Engineer: How does an antibody grip a surface where acidic and basic side chains lie among nonpolar patches and exposed loop backbone? That is the problem at this site on the regulatory protein ArsR, from the Terrabacteria group.

The target sequence is: MQLTLSTISEPNRFNIIELLKQGPRSVSDLVELLNIGQPQVSRHLRILNEAGLVKVRKNAQQRIYSLEARPFQELDEWLDSFSRLWEERLDNFEDYMSDLNGKES

The starting antibody Fv is: VH: EVQLVQSGAEVKKPGSSVKVSCKASGYTFNSYSISWVRQAPGQGLEWMGVIIPKYGWENYAQKFQGRVTITADESTSTAYMELSSLRSEDTAVYYCAREGGPNSYYLGYWGQGTLVTVSS VL: NFMLTQPHSVSESPGKTVTISCTRSSGSIRIHDVQWYQQRPGSAPTTVIYENNKRPSGVPDRFSGSIDSSSNSASLTISGLKTEDEADYYCQSSDIFEVIMVFGGGTKLTVL

Modelled complex:
């Protein structure tokens, strides 16, 4: 997870991830959408691939990139653990407030 | 206006193949993906696969892997779905559907459907 | 592989509100958007909700969608029910990593 966070913190790699959430994309389409040079896009895709964040399928003369599942599922589970913690604290607070109102009555 | 017009109904024997066409108009054919979805009589919708015409990139539901082939012909703005080794449970209405916006996961435009009946 | 589970049928009176649930068996519903389709007999489906809570042009605002990450579920809510709302409703979601789509089993809405 630390490698995932450090890797996607770079703005261009973050934007590549955002674009790939919408579906598979070629290198040339990513170059056009990001408005940076192809050598930079290719470098970012290599870094993302080495970090296990993207996968590639060759179709004719094109490289088509899509997201890998596991690192993003792990990130989602980590974020969700905070939501469950807040929900538990809110439920305990509601129970506490109920107990106070019951004692007051 | 976006339109998807499918080929007519077909009656097929078990073990044969069917190829359904989907002619698109009113948009740039290569810019949007096309999915195929079927519906057996009285049953729900079942996604079969997708093609991204500009990449020649296809993907299929596991259930149909090895039996279905989805293709596209830009020169005629037509997508095709071919299902082989037909069985009676393949009797269904087959729909083509285009994504609602570029690079989206919803099916915004649907063809009229093609009934394929598989009977001996 | 994942499944989307919907109730087989729901019913409610005209003018009331109905909610149709859609529970995803695996993978987070927060990562993979949910769509809702309406299908009347003999017709192709039409989209009523996309990307969890967005309405296509022409869909009335009495149709709304939501997700609940804690139950891994989505809901289609139809307020002010009209008899023309009687149809089959399908949720659909994706696996954005495998690039596949899955439909729920469908829910028959009856307006009585």
């Amino acid at each position: 997870m630390q490698l995932t966070l450090s890797t996607i913190s770079e703005p261009n790699r973050f934007n590549i991830i955002e674009l790939l959430k919408q579906g598979p994309r070629s290198v040339s389409d990513l170059v056009e959408l990001l408005n940076i040079g192809q050598p930079q896009v290719s470098r970012h895709l290599r870094i993302l691939n080495e970090a296990g964040l993207v996968k590639v399928r060759k179709n004719a003369q094109q490289r088509i990139y899509s997201l890998e599942a596991r690192p993003f599922q792990e990130l989602d589970e980590w974020l969700d653990s905070f939501s469950r913690l807040w929900e538990e604290r809110l439920d305990n607070f509601e129970d506490y407030m109920s107990d106070l109102n019951g004692k007051e009555s | 206006e976006v339109q998807l017009v499918q080929s007519g109904a077909e009656v097929k024997k078990p073990g044969s193949s069917v190829k359904v066409s989907c002619k698109a108009s009113g948009y740039t054919f290569n810019s949007y993906s096309i999915s195929w979805v079927r519906q057996a009589p009285g049953q729900g919708l079942e996604w079969m696969g997708v093609i991204i015409p500009k990449y020649g990139w296809e993907n299929y539901a596991q259930k149909f892997q090895g039996r279905v082939t989805i293709t596209a012909d830009e020169s005629t703005s037509t997508a095709y779905m071919e299902l082989s080794s037909l069985r009676s449970e393949d009797t269904a209405v087959y729909y083509c559907a285009r994504e609602g916006g570029p690079n989206s996961y919803y099916l915004g435009y649907w063809g009229q459907g093609t009934l394929v009946t598989v009977s001996s | 592989n994942f499944m989307l589970t919907q109730p087989h049928s729901v019913s409610e009176s005209p003018g009331k509100t109905v909610t149709i649930s859609c529970t995803r068996s695996s993978g987070s519903i927060r990562i993979h958007d949910v769509q809702w389709y309406q299908q009347r007999p003999g017709s192709a489906p039409t989209t009523v909700i996309y990307e969890n809570n967005k309405r296509p042009s022409g869909v009335p605002d009495r149709f709304s969608g939501s997700i609940d990450s804690s139950s891994n579920s989505a809901s289609l809510t139809i307020s002010g029910l009209k008899t023309e709302d009687e149809a089959d409703y399908y949720c659909q979601s994706s696996d954005i990593f495998e690039v596949i789509m899955v439909f729920g089993g469908g829910t028959k809405l009856t307006v009585l």

Analyst: It has to cover the nonpolar surface while giving polar groups partners to replace the water they lose. Every structure and binding change here comes from computed interfaces, with nothing measured. Binder residues carry VH or VL, and numbering is sequential along each chain.

Engineer: Would VH p.Tyr55Asn, in CDR-H2, be worth keeping?

Analyst: No, predicted binding declines. Tyrosine lies against target Arg25, Ser26, Asp29 and Ile64, hydrogen bonding to Asp29 and the Ser26 backbone. Asparagine keeps the Asp29 bond and Ile64 contact but loses the rest of these. A new salt bridge from VH Lys54 to target Glu32 apparently cannot compensate.

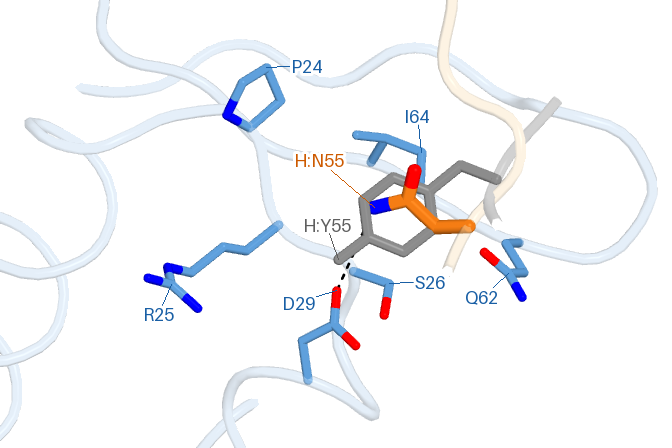
VH p.Tyr55Asn, with the old side chain gray, the new one orange and target residues, including Ser26, Asp29 and Ile64, blue. Dashes in these pictures mark polar contacts in a single prediction; the text follows the consensus of the predictions, so the two can differ.

Engineer: Would VL p.Ile31Met, in CDR-L1, give me a better binder?

Analyst: Yes, a better one is predicted. Isoleucine touches only target Asp76, whereas methionine also reaches Phe72 and Gln73. Its longer, flexible side chain probably fits along more of that helix. This becomes the working design.

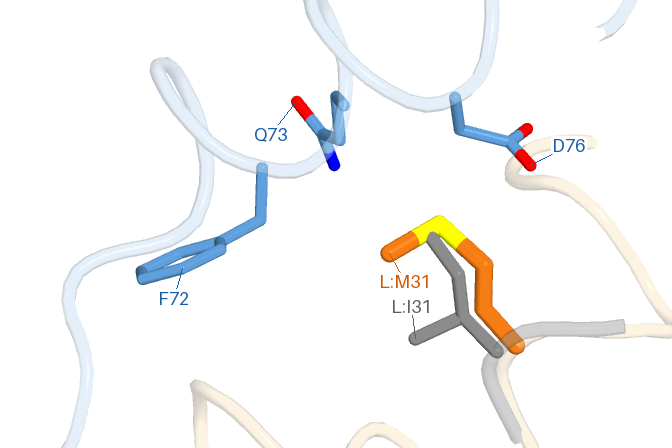
VL p.Ile31Met beside target Phe72, Gln73 and Asp76.

Engineer: Does combining VH p.Trp57Phe, VL p.Arg30Gly and VL p.Ile100Leu hurt binding?

Analyst: Yes, predicted binding falls sharply. In CDR-H2, phenylalanine keeps target Pro24, Arg57 and Ile64 but loses Asn59. In CDR-L1, glycine gives up arginine's salt bridge and backbone hydrogen bond with target Asp76, plus contact with Asp80. VL Ser28 also loses its Asp76 bond. VL position 100, in CDR-L3, makes no lasting contact either way. I suspect the losses around Asp76, though no swap is isolated.

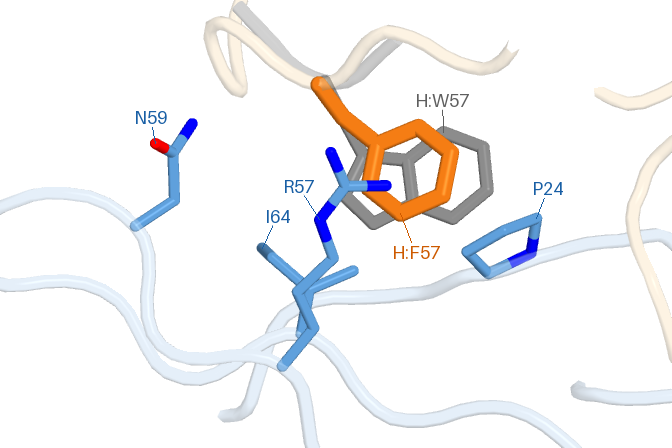
VH p.Trp57Phe beside target Pro24, Arg57, Asn59 and Ile64.

Engineer: Does VH p.Asn103Ser, in CDR-H3, help or hurt?

Analyst: Neither, in the model. Serine keeps the contact with target Gln22 and adds a hydrogen bond to Arg25, while VL Ser28 loses its bond to target Asp76. These may cancel, and the working design stays.

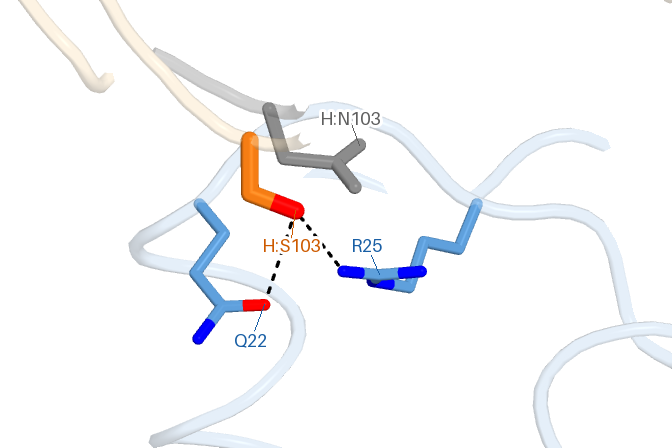
VH p.Asn103Ser beside target Gln22 and Arg25.

Engineer: Should I expect VH p.Tyr55Ile to boost binding?

Analyst: No, expect a decline. Isoleucine rests against target Pro24 and Ile64, with a backbone bond to Asn59, but loses tyrosine's contacts with Arg25, Ser26 and Asp29. Nonpolar packing seems a poor substitute for a ring that also presents a hydroxyl.

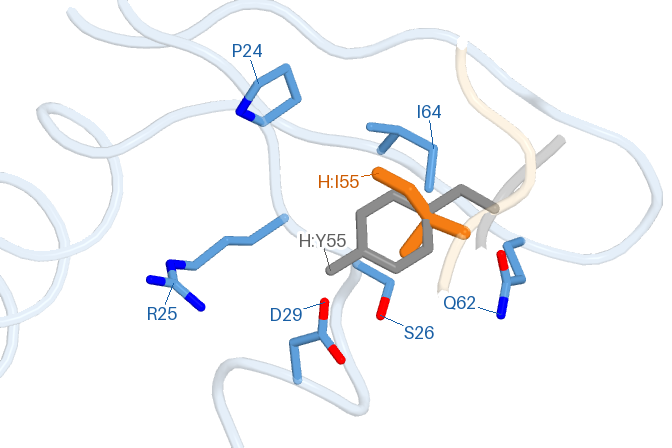
VH p.Tyr55Ile beside target Pro24, Ser26, Asp29 and Ile64.

Engineer: Would VH p.Tyr55Asp be worth adopting?

Analyst: No, modelled binding is far weaker. Aspartate still touches target Ile64, but loses the hydrogen bonds to Ser26 and Asp29 and puts a negative charge near Asp29. Repulsion probably compounds the loss of the ring.

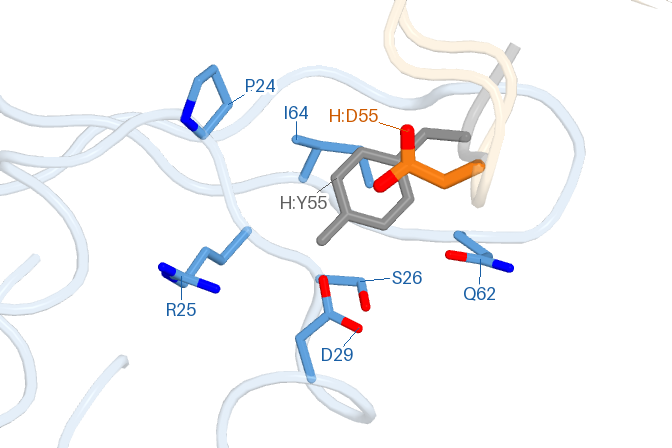
VH p.Tyr55Asp beside target Ser26, Asp29 and Ile64.

Engineer: Would ordering VH p.Pro102Leu, in CDR-H3, get me a better binder?

Analyst: No, an equivalent one is predicted. Neither residue holds a stable contact with the target, so the extra nonpolar bulk seems to have nothing to cover.

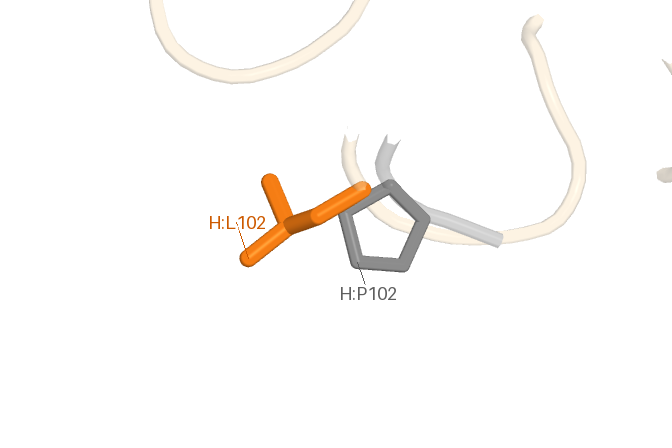
VH p.Pro102Leu, with no target residue close enough to draw.

Engineer: Does VH p.Tyr55Trp hurt binding?

Analyst: Yes, it is predicted to. Tryptophan keeps tyrosine's packing partners and adds target Pro24 and Gln62, yet loses the hydrogen bonds to Ser26 and Asp29. Well-placed polar bonds appear to matter more here than a larger ring.

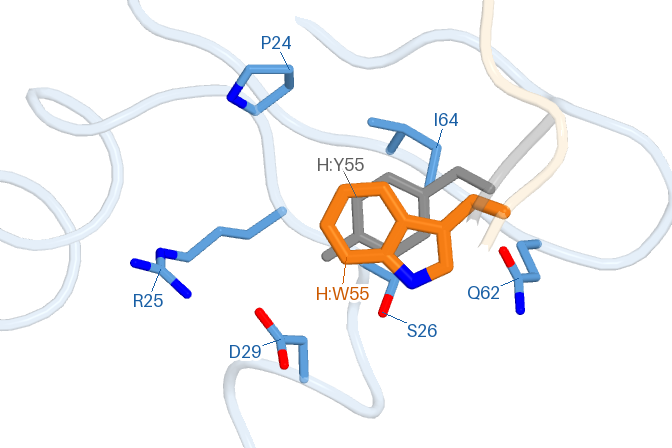
VH p.Tyr55Trp beside target Pro24, Ser26, Asp29 and Gln62.

Engineer: Together, do VH p.Trp57Tyr, VH p.Asn103Ser and VL p.Ile100Leu help or hurt?

Analyst: They help predicted binding, and all three enter the working design. Tyrosine keeps target Pro24, Arg57 and Ile64, loses Asn59 and gains a hydrogen bond to Arg57. Serine only grazes target Gln22, and leucine has no stable contact. Meanwhile VH Pro102 and VH Ser104 engage Gln22, and the VH Lys54 backbone bonds to target Gln62. The loops may settle better, but no single swap can take the credit.

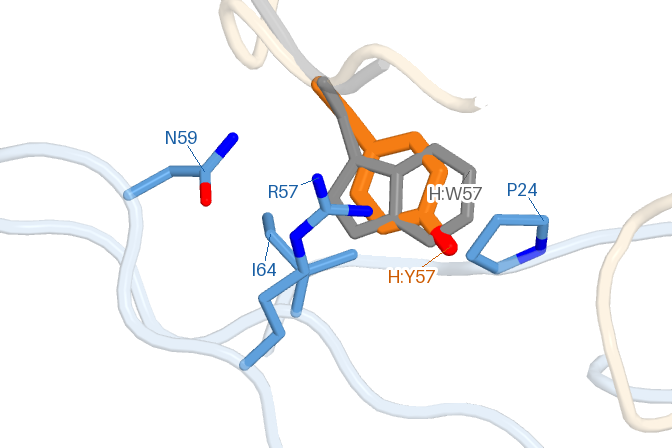
VH p.Trp57Tyr beside target Pro24, Arg57, Asn59 and Ile64.

Engineer: On this background, should I expect a boost from VH p.Pro102Leu?

Analyst: No, expect no real change. Proline now rests on target Gln22, while leucine merely brushes Gln22 and Arg25. VH Ser104 also loses a hydrogen bond to the Gln22 backbone, apparently at little cost.

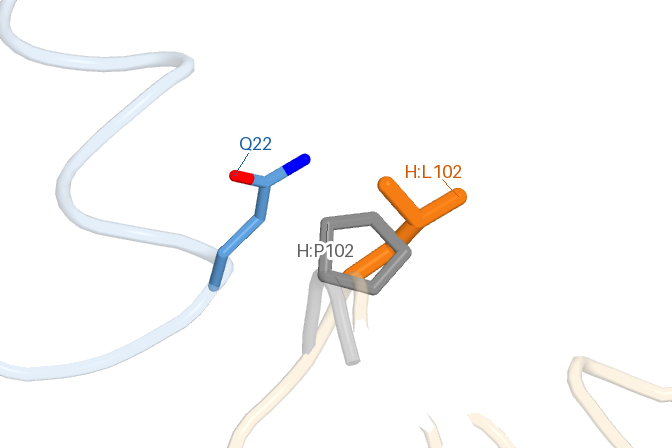
VH p.Pro102Leu beside target Gln22.

Engineer: Would VH p.Pro102His be worth keeping?

Analyst: Not especially; computed binding barely changes. Histidine likewise skims target Gln22 and Arg25, and the same VH Ser104 bond goes. This position seems peripheral, and proline stays.

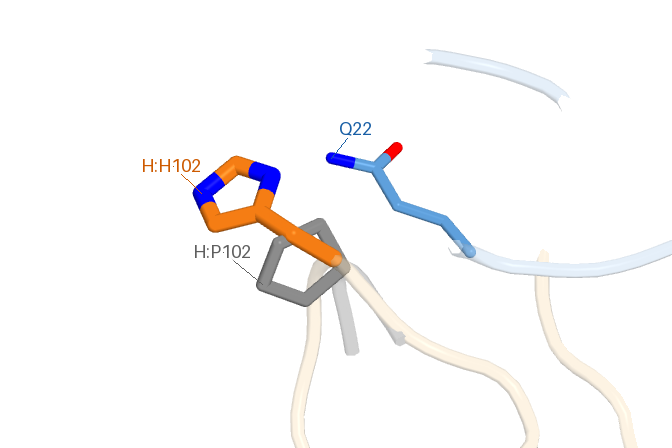
VH p.Pro102His beside target Gln22.

Engineer: Would VH p.Ser104Val, in CDR-H3, give me a better binder than I have now?

Analyst: Yes, by prediction, and it joins the working design. Valine gives up serine's side-chain hydrogen bond to target Gln22, keeps the bond between their backbones and packs against Gly23. VH Ser103 gains contact with Gln22, while VH Lys54 loses its bond to target Gln62. Glycine leaves the target's backbone accessible, which may suit a compact nonpolar neighbour.

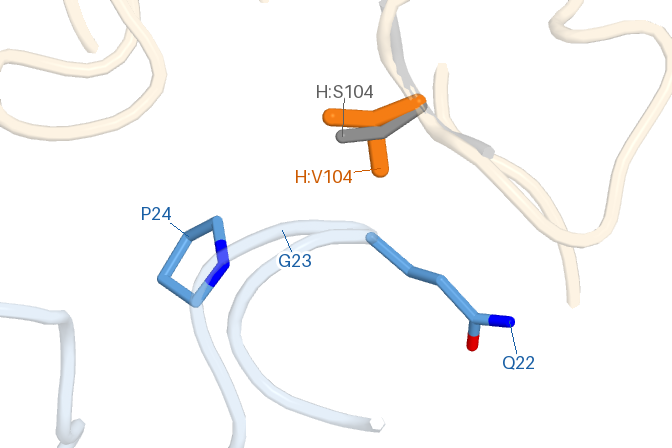
VH p.Ser104Val beside target Gln22, Gly23 and Pro24.

Engineer: Does the variant with VH p.Lys54Thr, VH p.Ser103Phe and VL p.Met31Trp hurt binding?

Analyst: Yes, severely, in the prediction. The old residues supply, respectively, a salt bridge to target Asp29, contact with Gln22 and packing along the Phe72 helix. The variant cannot be placed reliably on the target, so its contacts offer no explanation. Lost charge and added bulk are only possibilities.

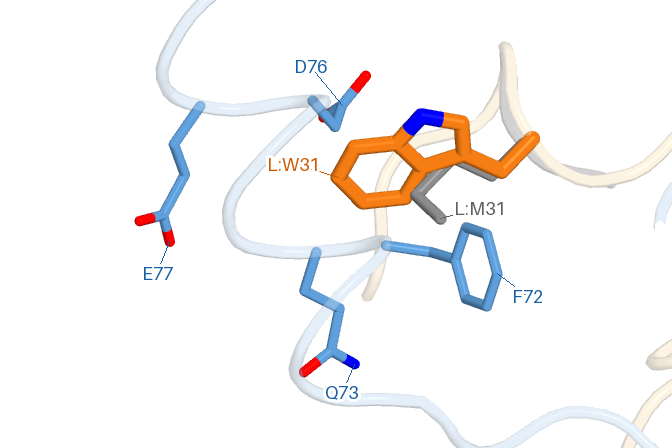
VL p.Met31Trp, laid onto the earlier design's pose, beside target Phe72, Gln73, Asp76 and Glu77.

Engineer: Do VH p.Lys54Asp, VH p.Val104Ser and VL p.Met31Asn together help or hurt?

Analyst: They hurt predicted binding greatly. Aspartate reverses the charge and loses the salt bridge to target Asp29, serine lets go of Gln22 and Gly23, and asparagine trades methionine's helix packing for a hydrogen bond to Asp76. VH Tyr55 and VL Ser28 lose hydrogen bonds too, so the blame cannot be assigned to one swap.

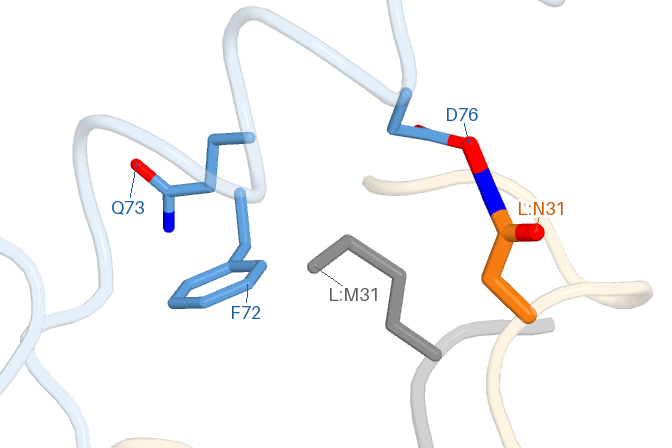
VL p.Met31Asn beside target Phe72, Gln73 and Asp76.

Engineer: Should I expect a boost from combining VH p.Asn59Gln, VH p.Ser103Thr and VL p.Val99Ile?

Analyst: No, expect about the same binding. In CDR-H2, glutamine turns a glancing contact with target Arg57 into a hydrogen bond. Threonine adds one to the target Gln22 backbone, and isoleucine, in CDR-L3, covers target Pro24 as valine does. The new bonds may only replace bonds to water.

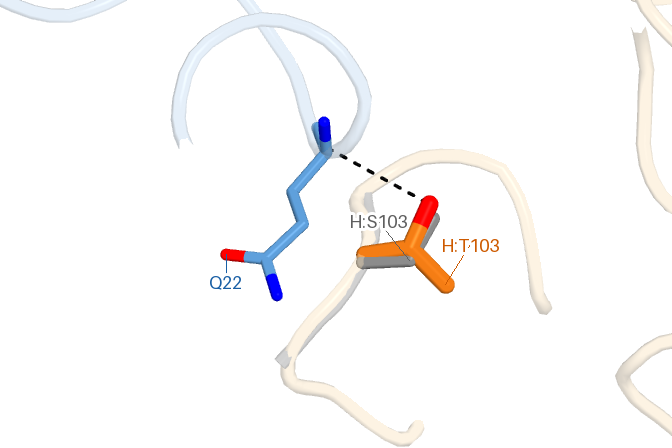
VH p.Ser103Thr beside target Gln22.

Engineer: Would VH p.Tyr57Leu, VH p.Ser103Thr and VL p.Arg30Leu be worth adopting together?

Analyst: No, modelled binding declines. The VH leucine keeps target Ile64 but loses Pro24 and Arg57, and the VH Glu58 backbone releases Arg57. Threonine still touches target Gln22. The VL leucine loses arginine's bonds to target Asp76, and the VL Ser28 bond goes too. Either weakened patch could be responsible.

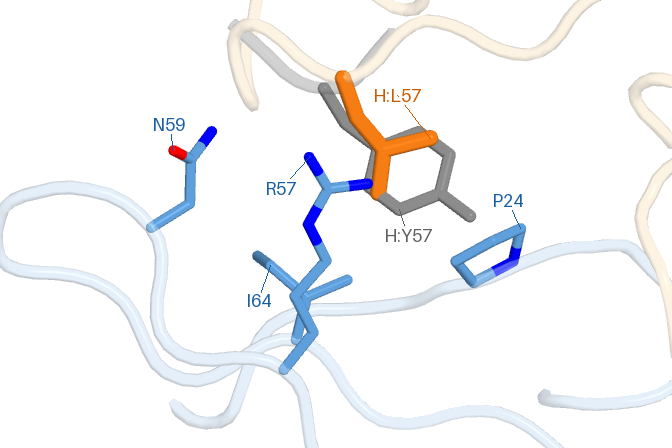
VH p.Tyr57Leu beside target Pro24, Arg57, Asn59 and Ile64.

Engineer: Would ordering VH p.Tyr57Phe give me a better binder?

Analyst: No, the prediction is an equivalent one, so tyrosine stays. Both rings cover target Pro24, Arg57 and Ile64, making the hydroxyl look dispensable. This also points toward VL p.Arg30Gly as the trouble in the earlier phenylalanine variant, although the background differs.

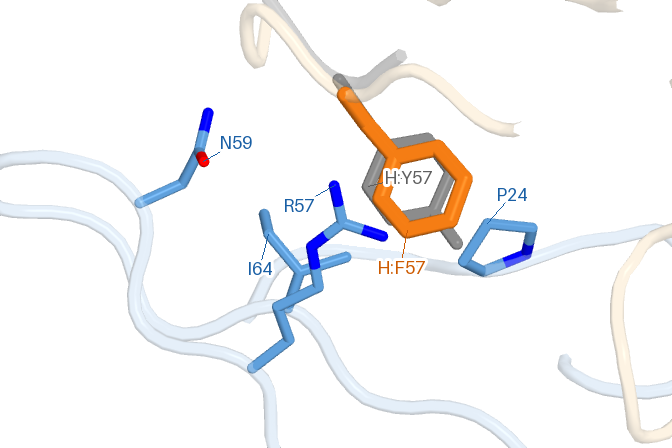
VH p.Tyr57Phe beside target Pro24, Arg57, Asn59 and Ile64.

Engineer: Does VH p.Gly56His, in CDR-H2, hurt binding?

Analyst: No, predicted binding is essentially unchanged. Both residues bond to target Asn59 through their backbone, which may explain the tolerance. VH Lys54 regains its bond to target Gln62 without evident benefit, and glycine stays.

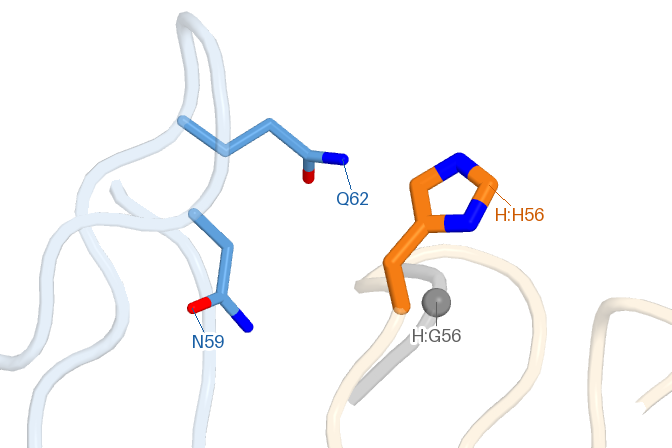
VH p.Gly56His beside target Asn59 and Gln62.

Engineer: Which design comes out best overall?

Analyst: The one carrying p.Trp57Tyr, p.Asn103Ser and p.Ser104Val in VH, with p.Ile31Met and p.Ile100Leu in VL. It is predicted to bind far better than the start, with a confidently modelled interface.

Its sequence is: VH: EVQLVQSGAEVKKPGSSVKVSCKASGYTFNSYSISWVRQAPGQGLEWMGVIIPKYGYENYAQKFQGRVTITADESTSTAYMELSSLRSEDTAVYYCAREGGPSVYYLGYWGQGTLVTVSS VL: NFMLTQPHSVSESPGKTVTISCTRSSGSIRMHDVQWYQQRPGSAPTTVIYENNKRPSGVPDRFSGSIDSSSNSASLTISGLKTEDEADYYCQSSDIFEVLMVFGGGTKLTVL

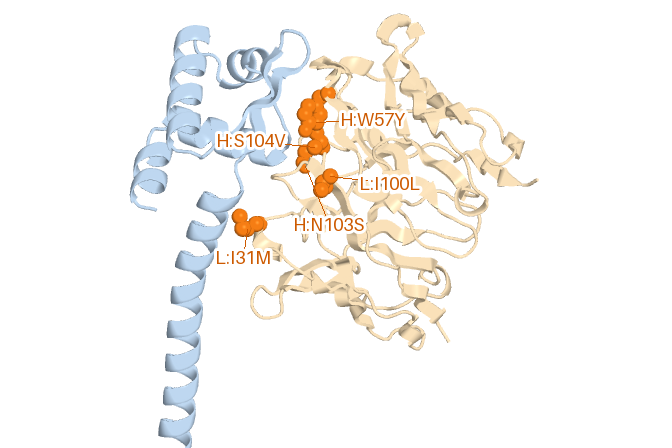
The whole final complex, with the target pale blue, the binder pale orange and side chains that differ from the start as orange spheres.

Engineer: What does this target want from a binder?

Analyst: The predictions favor tyrosine at VH 55, combining ring packing with bonds to target Ser26 and Asp29, and tyrosine or phenylalanine at VH 57, over target Pro24, Arg57 and Ile64. They favor compact, nonpolar valine at VH 104 against target Gly23, and flexible methionine at VL 31 along the helix.

They also support keeping positive charges at VH Lys54 and VL Arg30, facing target Asp29 and Asp76, though that evidence comes from combined swaps. VL Phe97 against target Leu67 and Phe72, and VL Glu98 paired with target Lys55, persist but are untested. VH positions 56, 102 and 103 tolerate some change without predicted gain. Avoid replacing VH Tyr55, above all with a negative charge beside target Asp29, and be wary of trading established packing for an extra hydrogen bond.